The target was the regulatory protein AsnC.

Target sequence: MAEIYQIDNLDRGILNALMENARTPYAELAKNFSVSPGTIHVRVEKMKQAGIITGTRVDIDPKQLGYDVCCFIGIILKSAKDYPSALKKLENLEEVVEAYYTTGHYSVFIKVMCRSIDALQQVLINKIQTIDEIQSTETLISLQNPIMRTITP

Starting minibinder sequence: GEEEELFEEILERYERAFDNLLKEFGEINKERAERAREEFDRYVEKVRRAFKEGSGYSLKKTDKILKLLLREVARNAKRLKKRLEEERKKQ

The two are predicted to dock like this:
């Protein structure tokens, strides 16, 4: 059984620095936090093994790539037992970029990104609403995405 | 101005279409029709505010979005009606 790794102020500082620039050299971190580069290496490895650091990737702005439409779709399934098969089908749709199994009115809440409203309509009609497990969909068009960040450790 | 008047005409047309569709939907499932009404009203209010502030979608994009939402509600209602008819036959 895995325990939650408890991070300290040094770990927090390392995380914040790497979240700002994942290519920050360990020697620079060591200098900034007044520790050895070996200490930085050990702490980063511990956080990776604990699953706190899962990888790196570039940040992009989808609008600059022509993805002008973002929406959220609340999905009501015909039955709760249909979730695994419905999820599998949703995973195959490249336009679905996030999916959440939620409490409340919806069974699944997904985020969809498309290049246009016409493209969204085609995805909805031909890809999502053809999934037999889905009873209904309720589409919320995103008008603005003013906050887009992750937590502060 | 003339653009503002055309914008309101588009909204009023879709509000009337939603009213008619939601009355029919309410004959099938009142609770779902009322929720669909609330979601549509909130969307329309946000669209009006964005237009007034100069940050809204074009008239053409607004028309496409409202058409998409109307079609979705109609399809939800059709699926519910089919499901209820199938359940009645099993009884």
């Amino acid at each position: 059984m895995a325990e939650i790794y408890q991070i300290d102020n040094l770990d927090r500082g390392i995380l914040n620095a790497l979240m700002e620039n994942a290519r920050t050299p360990y020697a620079e971190l060591a200098k900034n936090f007044s520790v050895s580069p070996g200490t930085i290496h050990v702490r980063v490895e511990k956080m990776k093994q604990a699953g706190i650091i899962t990888g790196t990737r570039v940040d992009i702005d989808p609008k600059q790539l022509g993805y002008d439409v973002c929406c959220f779709i609340g999905i009501i399934l015909k039955s709760a037992k249909d979730y695994p098969s419905a999820l599998k089908k949703l995973e195959n749709l490249e336009e679905v970029v996030e999916a959440y199994y939620t409490t409340g009115h919806y069974s699944v809440f997904i985020k969809v990104m498309c290049r246009s409203i016409d493209a969204l309509q085609q995805v909805l009609i031909n890809k999502i609403q053809t999934i037999d497990e889905i009873q209904s969909t309720e589409t919320l068009i995103s008008l603005q995405n003013p906050i887009m960040r992750t937590i502060t450790p | 101005g003339e653009e503002e008047e055309l914008f309101e005409e588009i909204l009023e047309r879709y509000e009337r279409a939603f009213d008619n569709l939601l009355k029919e939907f309410g004959e099938i499932n009142k609770e779902r029709a009322e929720r669909a009404r609330e979601e549509f009203d909130r969307y329309v209010e946000k669209v009006r505010r964005a237009f007034k502030e100069g940050s809204g979608y074009s008239l053409k994009k607004t028309d496409k979005i409202l058409k998409l939402l109307l079609r979705e509600v109609a399809r939800n209602a059709k699926r519910l009606k089919k499901r209820l008819e199938e359940e009645r036959k099993k009884q």

All structures and binding outcomes here are computer predictions, not measurements.

## Variant 1: Arg75Phe

With Arg75Phe, in the binder's third helix, the modelled interface improved greatly. Arginine had lain against target Gln129 and hydrogen-bonded to its side chain and backbone. Phenylalanine kept only the packing, while binder Arg79 gained a hydrogen bond to the backbone of target Ile131. A flat ring apparently suited this surface better than a flexible, charged chain. This variant became the reference, the design on which subsequent swaps were made and judged.

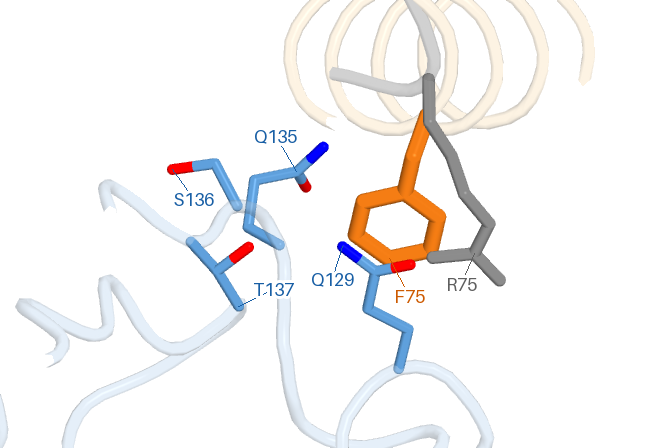
Arg75Phe near target Gln129 and Gln135 to Thr137, with the old side chain gray, the new one orange and target residues blue. These views use one predicted model apiece and draw its polar contacts as dashes; a bond that most other predictions lack is treated as absent in the text.

## Variant 2: Arg35Lys and Arg71Ser

Pairing Arg35Lys in helix 2 with Arg71Ser in helix 3 left the modelled interface about level, and the reference stood. Lysine preserved a hydrogen bond to target His105 but lost arginine's packing there and its salt bridge to target Glu138. Ser71 only grazed target Gln121, where arginine had packed. The contacts did not explain why these losses were tolerated.

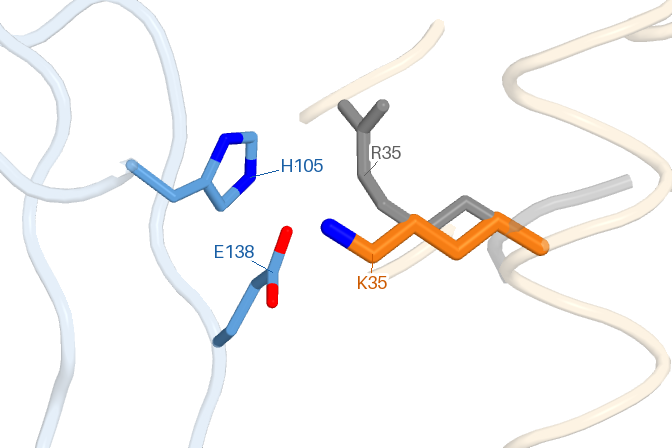
Arg35Lys beside target His105 and Glu138.

## Variant 3: Phe75Leu

Phe75Leu scored below the reference and was dropped. Leucine still rested on target Gln129 and also reached Ile125, but the backbone of binder Arg79 lost its hydrogen bond to target Gln135. New contacts from neighbouring binder residues did not compensate, suggesting that hydrophobicity alone could not replace the ring.

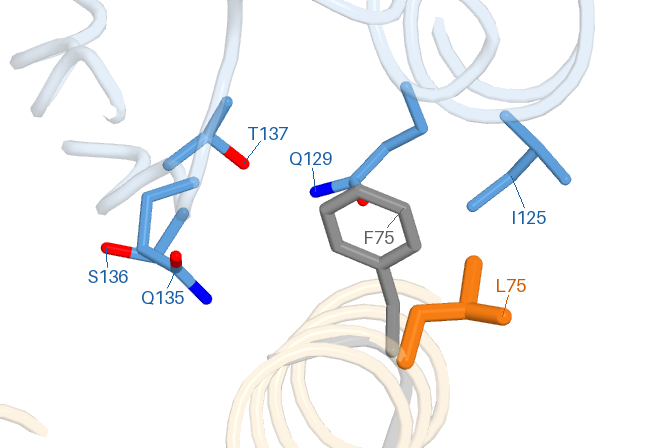
Phe75Leu with target Ile125, Gln129 and Gln135.

## Variant 4: Phe75Trp

The Phe75Trp variant scored on a par with the reference, so phenylalanine stayed. The larger ring extended the packing from target Gln129 to Ile134 and Ser136. Binder Arg79 meanwhile traded hydrogen bonds to the target backbone at Gln129 and Ile131 for one at Asp132. Either aromatic residue seemed acceptable, with the extra packing perhaps offset by this rearrangement.

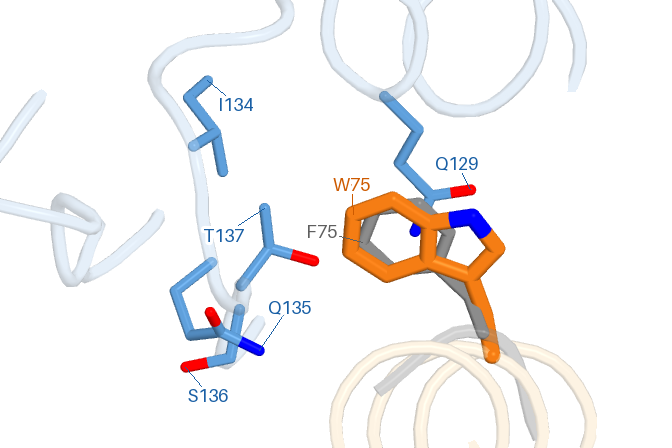
Phe75Trp among target Gln129, Ile134 and Ser136.

## Variant 5: Arg32Met and Val47Met

The modelled interface improved with Arg32Met and Val47Met, both in helix 2, and both entered the reference. Arg32 had only brushed target Gln135 and Ser136, and neither Val47 nor either methionine touched the target consistently. Binder Tyr57, in a loop, gained a hydrogen bond to the backbone of target Ser142. Direct contacts did not explain the benefit, which may have been indirect and could not be assigned to either swap.

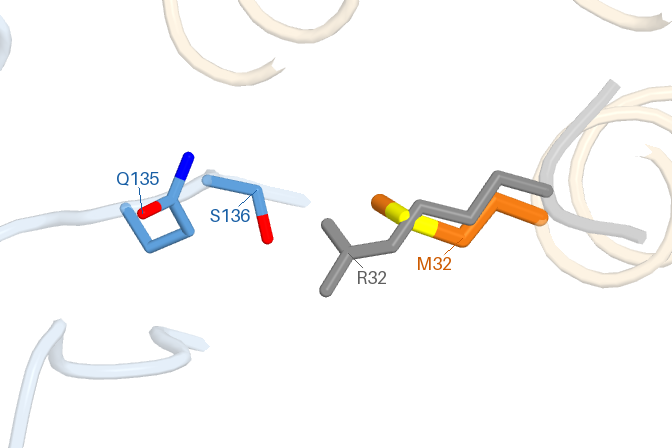
Arg32Met shown with target Gln135 and Ser136.

## Variant 6: Tyr43Phe

Tyr43Phe, in helix 2, made no appreciable difference to the modelled interface and was not kept. Tyrosine had skimmed target Ile141 and Leu143, whereas phenylalanine made no lasting contact. The tyrosine hydroxyl probably contributed little in this design.

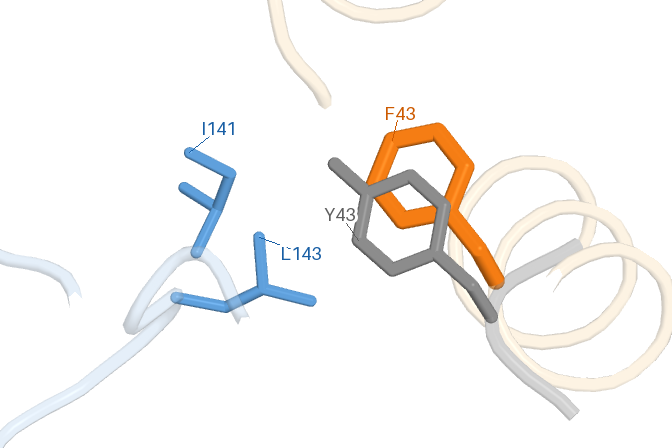
Tyr43Phe alongside target Ile141 and Leu143.

## Variant 7: Arg79His

After Arg79His in helix 3, the modelled interface deteriorated, and arginine was retained. Despite lying near the like charge of target Lys78, arginine had hydrogen-bonded to the target backbone at Gln129, Ile131 and Ile134. Histidine kept only the bond from its own backbone to target Gln135. It likely lacked the reach of arginine, whose broad tip can donate hydrogen bonds to several carbonyl oxygens at once.

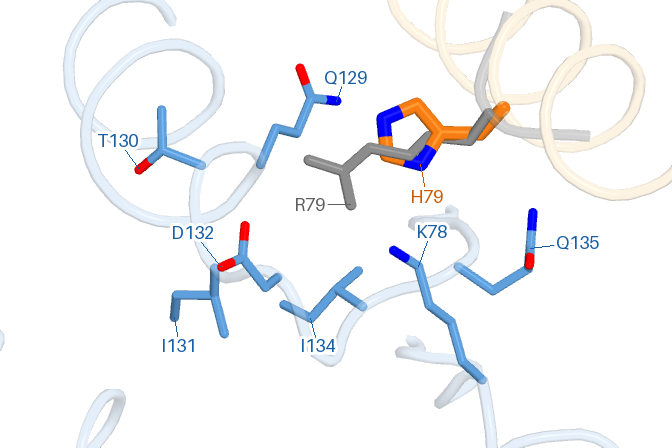
Arg79His with target Lys78, Gln129, Ile131, Ile134 and Gln135.

## Variant 8: Lys46Asn, Leu68Thr and Arg79Ile

Combining Lys46Asn in helix 2 with Leu68Thr and Arg79Ile in helix 3 gave a variant that scored far below the reference and was discarded. Binder position 46 remained marginal beside target Leu143. Leu68 had nestled against Leu120, Gln121 and Leu124 on a target helix, but the smaller, more polar threonine reached only Gln121. Ile79 leaned on target Gln135 without any of arginine's hydrogen bonds. Either loss could have mattered, and their shares were unresolved.

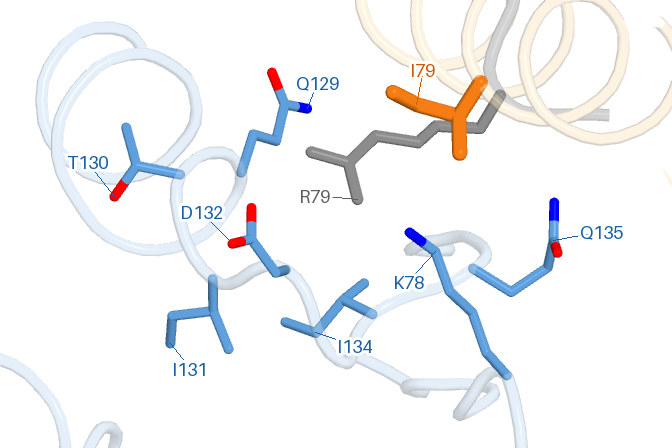
Arg79Ile near target Lys78, Gln129, Ile131, Ile134 and Gln135.

## Variant 9: Glu72Ile

The modelled interface deteriorated sharply with Glu72Ile in helix 3, leaving the reference unchanged. Glutamate had lain along the target strand from Thr137 to Thr139, hydrogen-bonding to both threonines and to the Thr139 backbone. The variant could not be placed reliably on the target, so its contacts were unknown. An isoleucine side chain cannot form hydrogen bonds, and the swap plausibly removed a polar anchor.

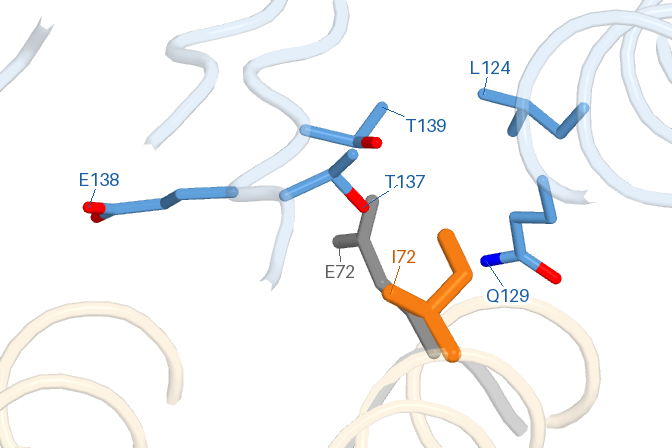
Glu72Ile shown with target Thr137, Glu138 and Thr139.

## Variant 10: Phe75Ser

With Phe75Ser, the design scored below the reference and was set aside. Serine replaced the ring's packing against target Gln129 with a hydrogen bond, and binder Asn76 bonded to that glutamine too. As with leucine, binder Arg79 lost its backbone bond to target Gln135. Added polar contacts were apparently worth less here than an aromatic face.

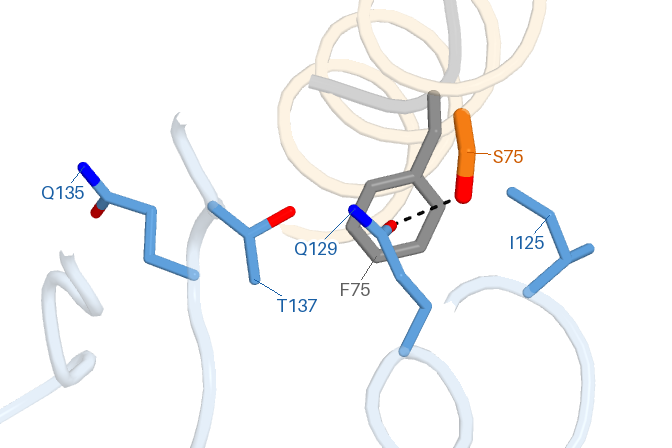
Phe75Ser beside target Ile125, Gln129 and Gln135.

## Variant 11: Leu68Phe and Phe75Leu

Together, Leu68Phe and Phe75Leu scored far below the reference, and neither was adopted. Phe68 kept leucine's partners and added target Thr139, while Leu75 stayed against target Gln129. Binder Lys61 lost its packing with target Ile117, and binder Arg79 its backbone bond to target Gln135. Since Phe75Leu alone had cost less, albeit in an earlier reference, the bulkier residue at 68 probably added to the damage.

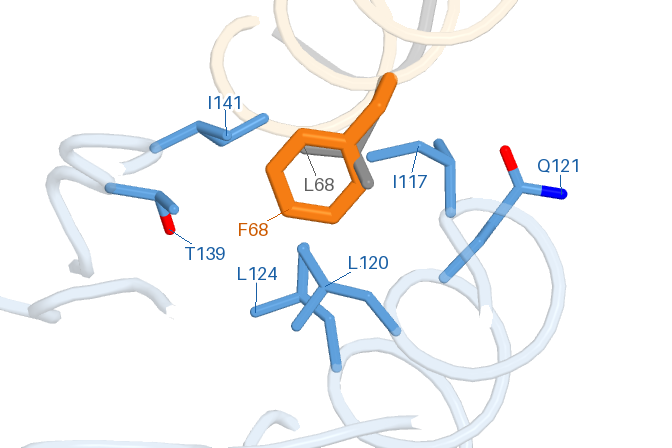
Leu68Phe among target Leu120, Gln121, Leu124 and Thr139.

## Variant 12: Phe75Ser, Leu80His and Arg83Tyr

The helix 3 swaps Phe75Ser, Leu80His and Arg83Tyr made the modelled interface deteriorate and were not carried forward. Ser75 again exchanged packing for a hydrogen bond to target Gln129. His80 bonded to target Gln135 and Tyr83 rested against target Lys78, where their predecessors had made only glancing contact. These additions evidently failed to make up for the missing ring.

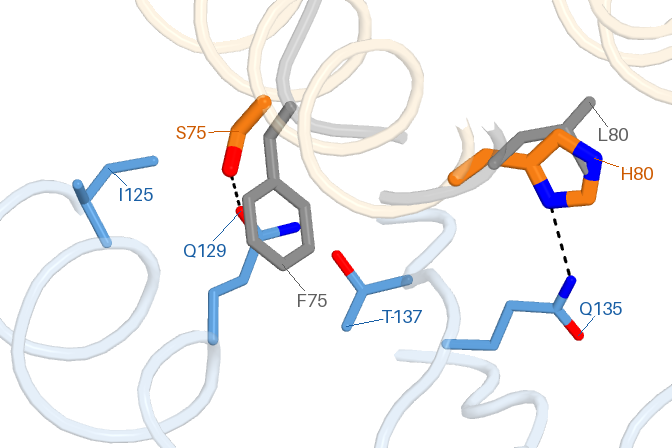
Phe75Ser and Leu80His with target Gln129 and Gln135.

## Variant 13: Glu39Lys and Arg79Ala

A variant carrying Glu39Lys in helix 2 and Arg79Ala scored below the reference, which stayed in place. Glu39 had hardly met target Glu138 and Leu140, whereas lysine hydrogen-bonded to the backbone of target Thr139. Alanine gave up all of Arg79's hydrogen bonds. That loss was the likelier cause, given Arg79His, although these swaps were not tested separately.

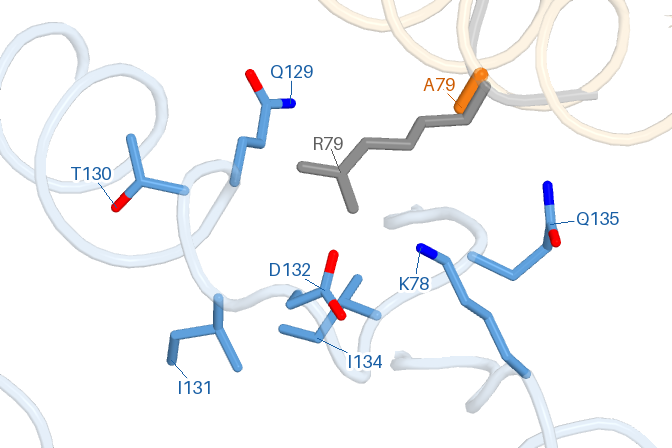
Arg79Ala near target Gln129, Ile131, Ile134 and Gln135.

## Variant 14: Lys46Arg

Lys46Arg scored about level with the reference and was not taken up. Both positively charged side chains only just reached target Leu143, consistent with a peripheral position.

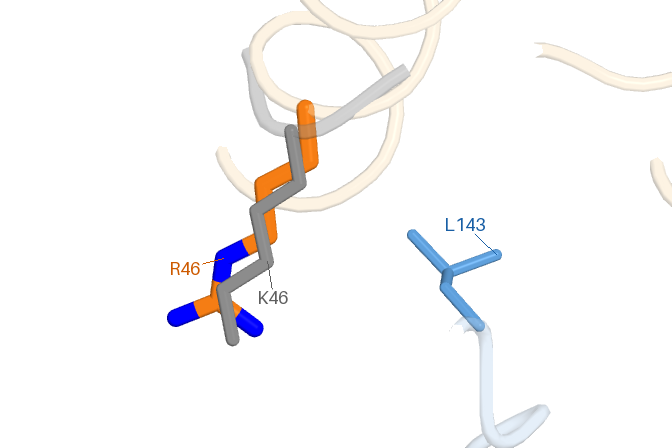
Lys46Arg beside target Leu143.

## Variant 15: Glu39His, Lys61Arg and Lys90Arg

With Glu39His in helix 2 and Lys61Arg and Lys90Arg in helix 3, the variant scored above the reference and replaced it. Unlike the loosely engaged glutamate, His39 hydrogen-bonded to the backbone of target Thr139 and packed against Leu140. Arg61 exchanged lysine's packing on target Ile117 for faint contacts with it and its surroundings. Binder position 90 still had no stable partner, and Tyr57 lost its bond to target Ser142. The closer fit of His39 to the target strand offered a plausible explanation, but no variant isolated it.

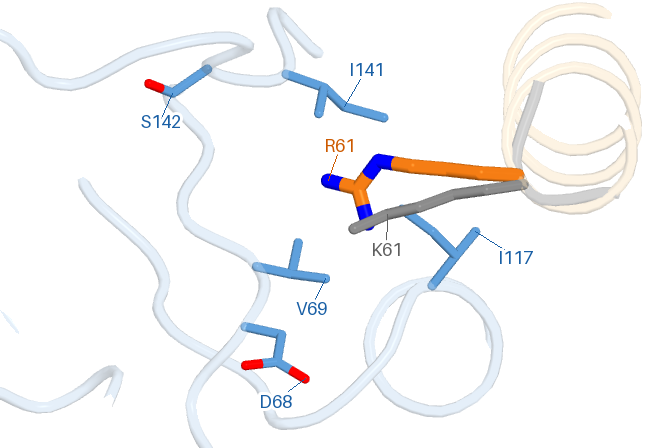
Lys61Arg with target Asp68, Val69, Ile117, Ile141 and Ser142.

## Variant 16: Glu72Gln and Arg83Glu

Under Glu72Gln and Arg83Glu, the modelled interface deteriorated severely, and both were rejected. Glutamine kept glutamate's packing and its bonds to target Thr139 but lost the hydrogen bond to Thr137. Glu83 lost arginine's hydrogen bond to target Gln135. The result fitted a need for a carboxylate at binder position 72, though the charge reversal at 83 could also have contributed.

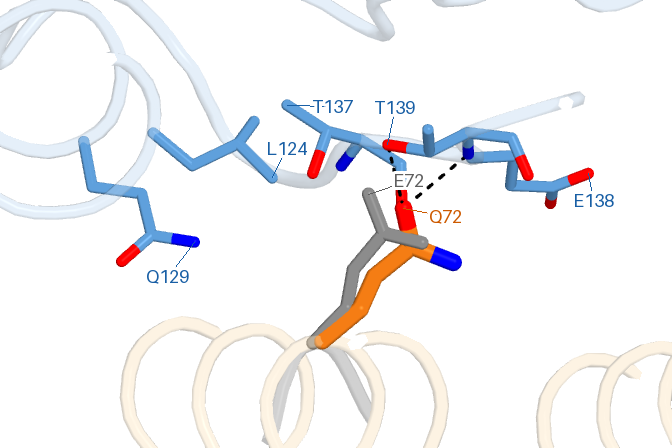
Glu72Gln alongside target Thr137, Glu138 and Thr139.

## What the predictions favored

The best design was variant 15, which scored far above the start and carried Arg32Met, Glu39His, Val47Met, Lys61Arg, Arg75Phe and Lys90Arg.

Final sequence: GEEEELFEEILERYERAFDNLLKEFGEINKEMAERAREHFDRYVEKMRRAFKEGSGYSLKRTDKILKLLLREVAFNAKRLKKRLEEERKRQ

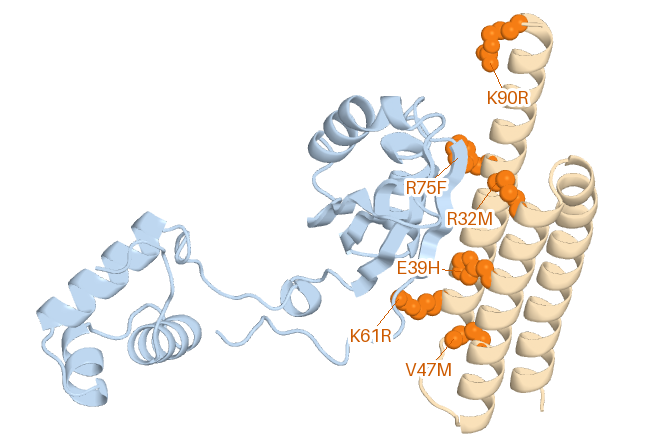
The whole final complex, with the target pale blue, the binder pale orange and side chains that differ from the start as orange spheres.

The predictions favored a binder whose third helix carried most of the interface. It did best with leucine at 68 against target Leu120 and Leu124, glutamate at 72 bonding to target Thr137 and Thr139, an aromatic ring at 75 over target Gln129, and arginine at 79 reaching the target backbone from Gln129 to Ile134. Binder Lys64 and Ile65, never varied, covered target Ile117, with Lys64 also forming a salt bridge to target Asp118.

From helix 2, Arg35 met target His105 and Glu138, although lysine appeared tolerable. His39 and the methionines at 32 and 47 were favored only as parts of combined swaps, while conservative changes at 43 and 46 mattered little.

The predictions argued against arginine, leucine or serine at 75, shorter side chains at 79 and the loss of glutamate at 72. Less directly, they disfavored a small polar or bulky aromatic residue at 68. Extra contacts elsewhere did not make up for losing the preferred chemistry at these positions.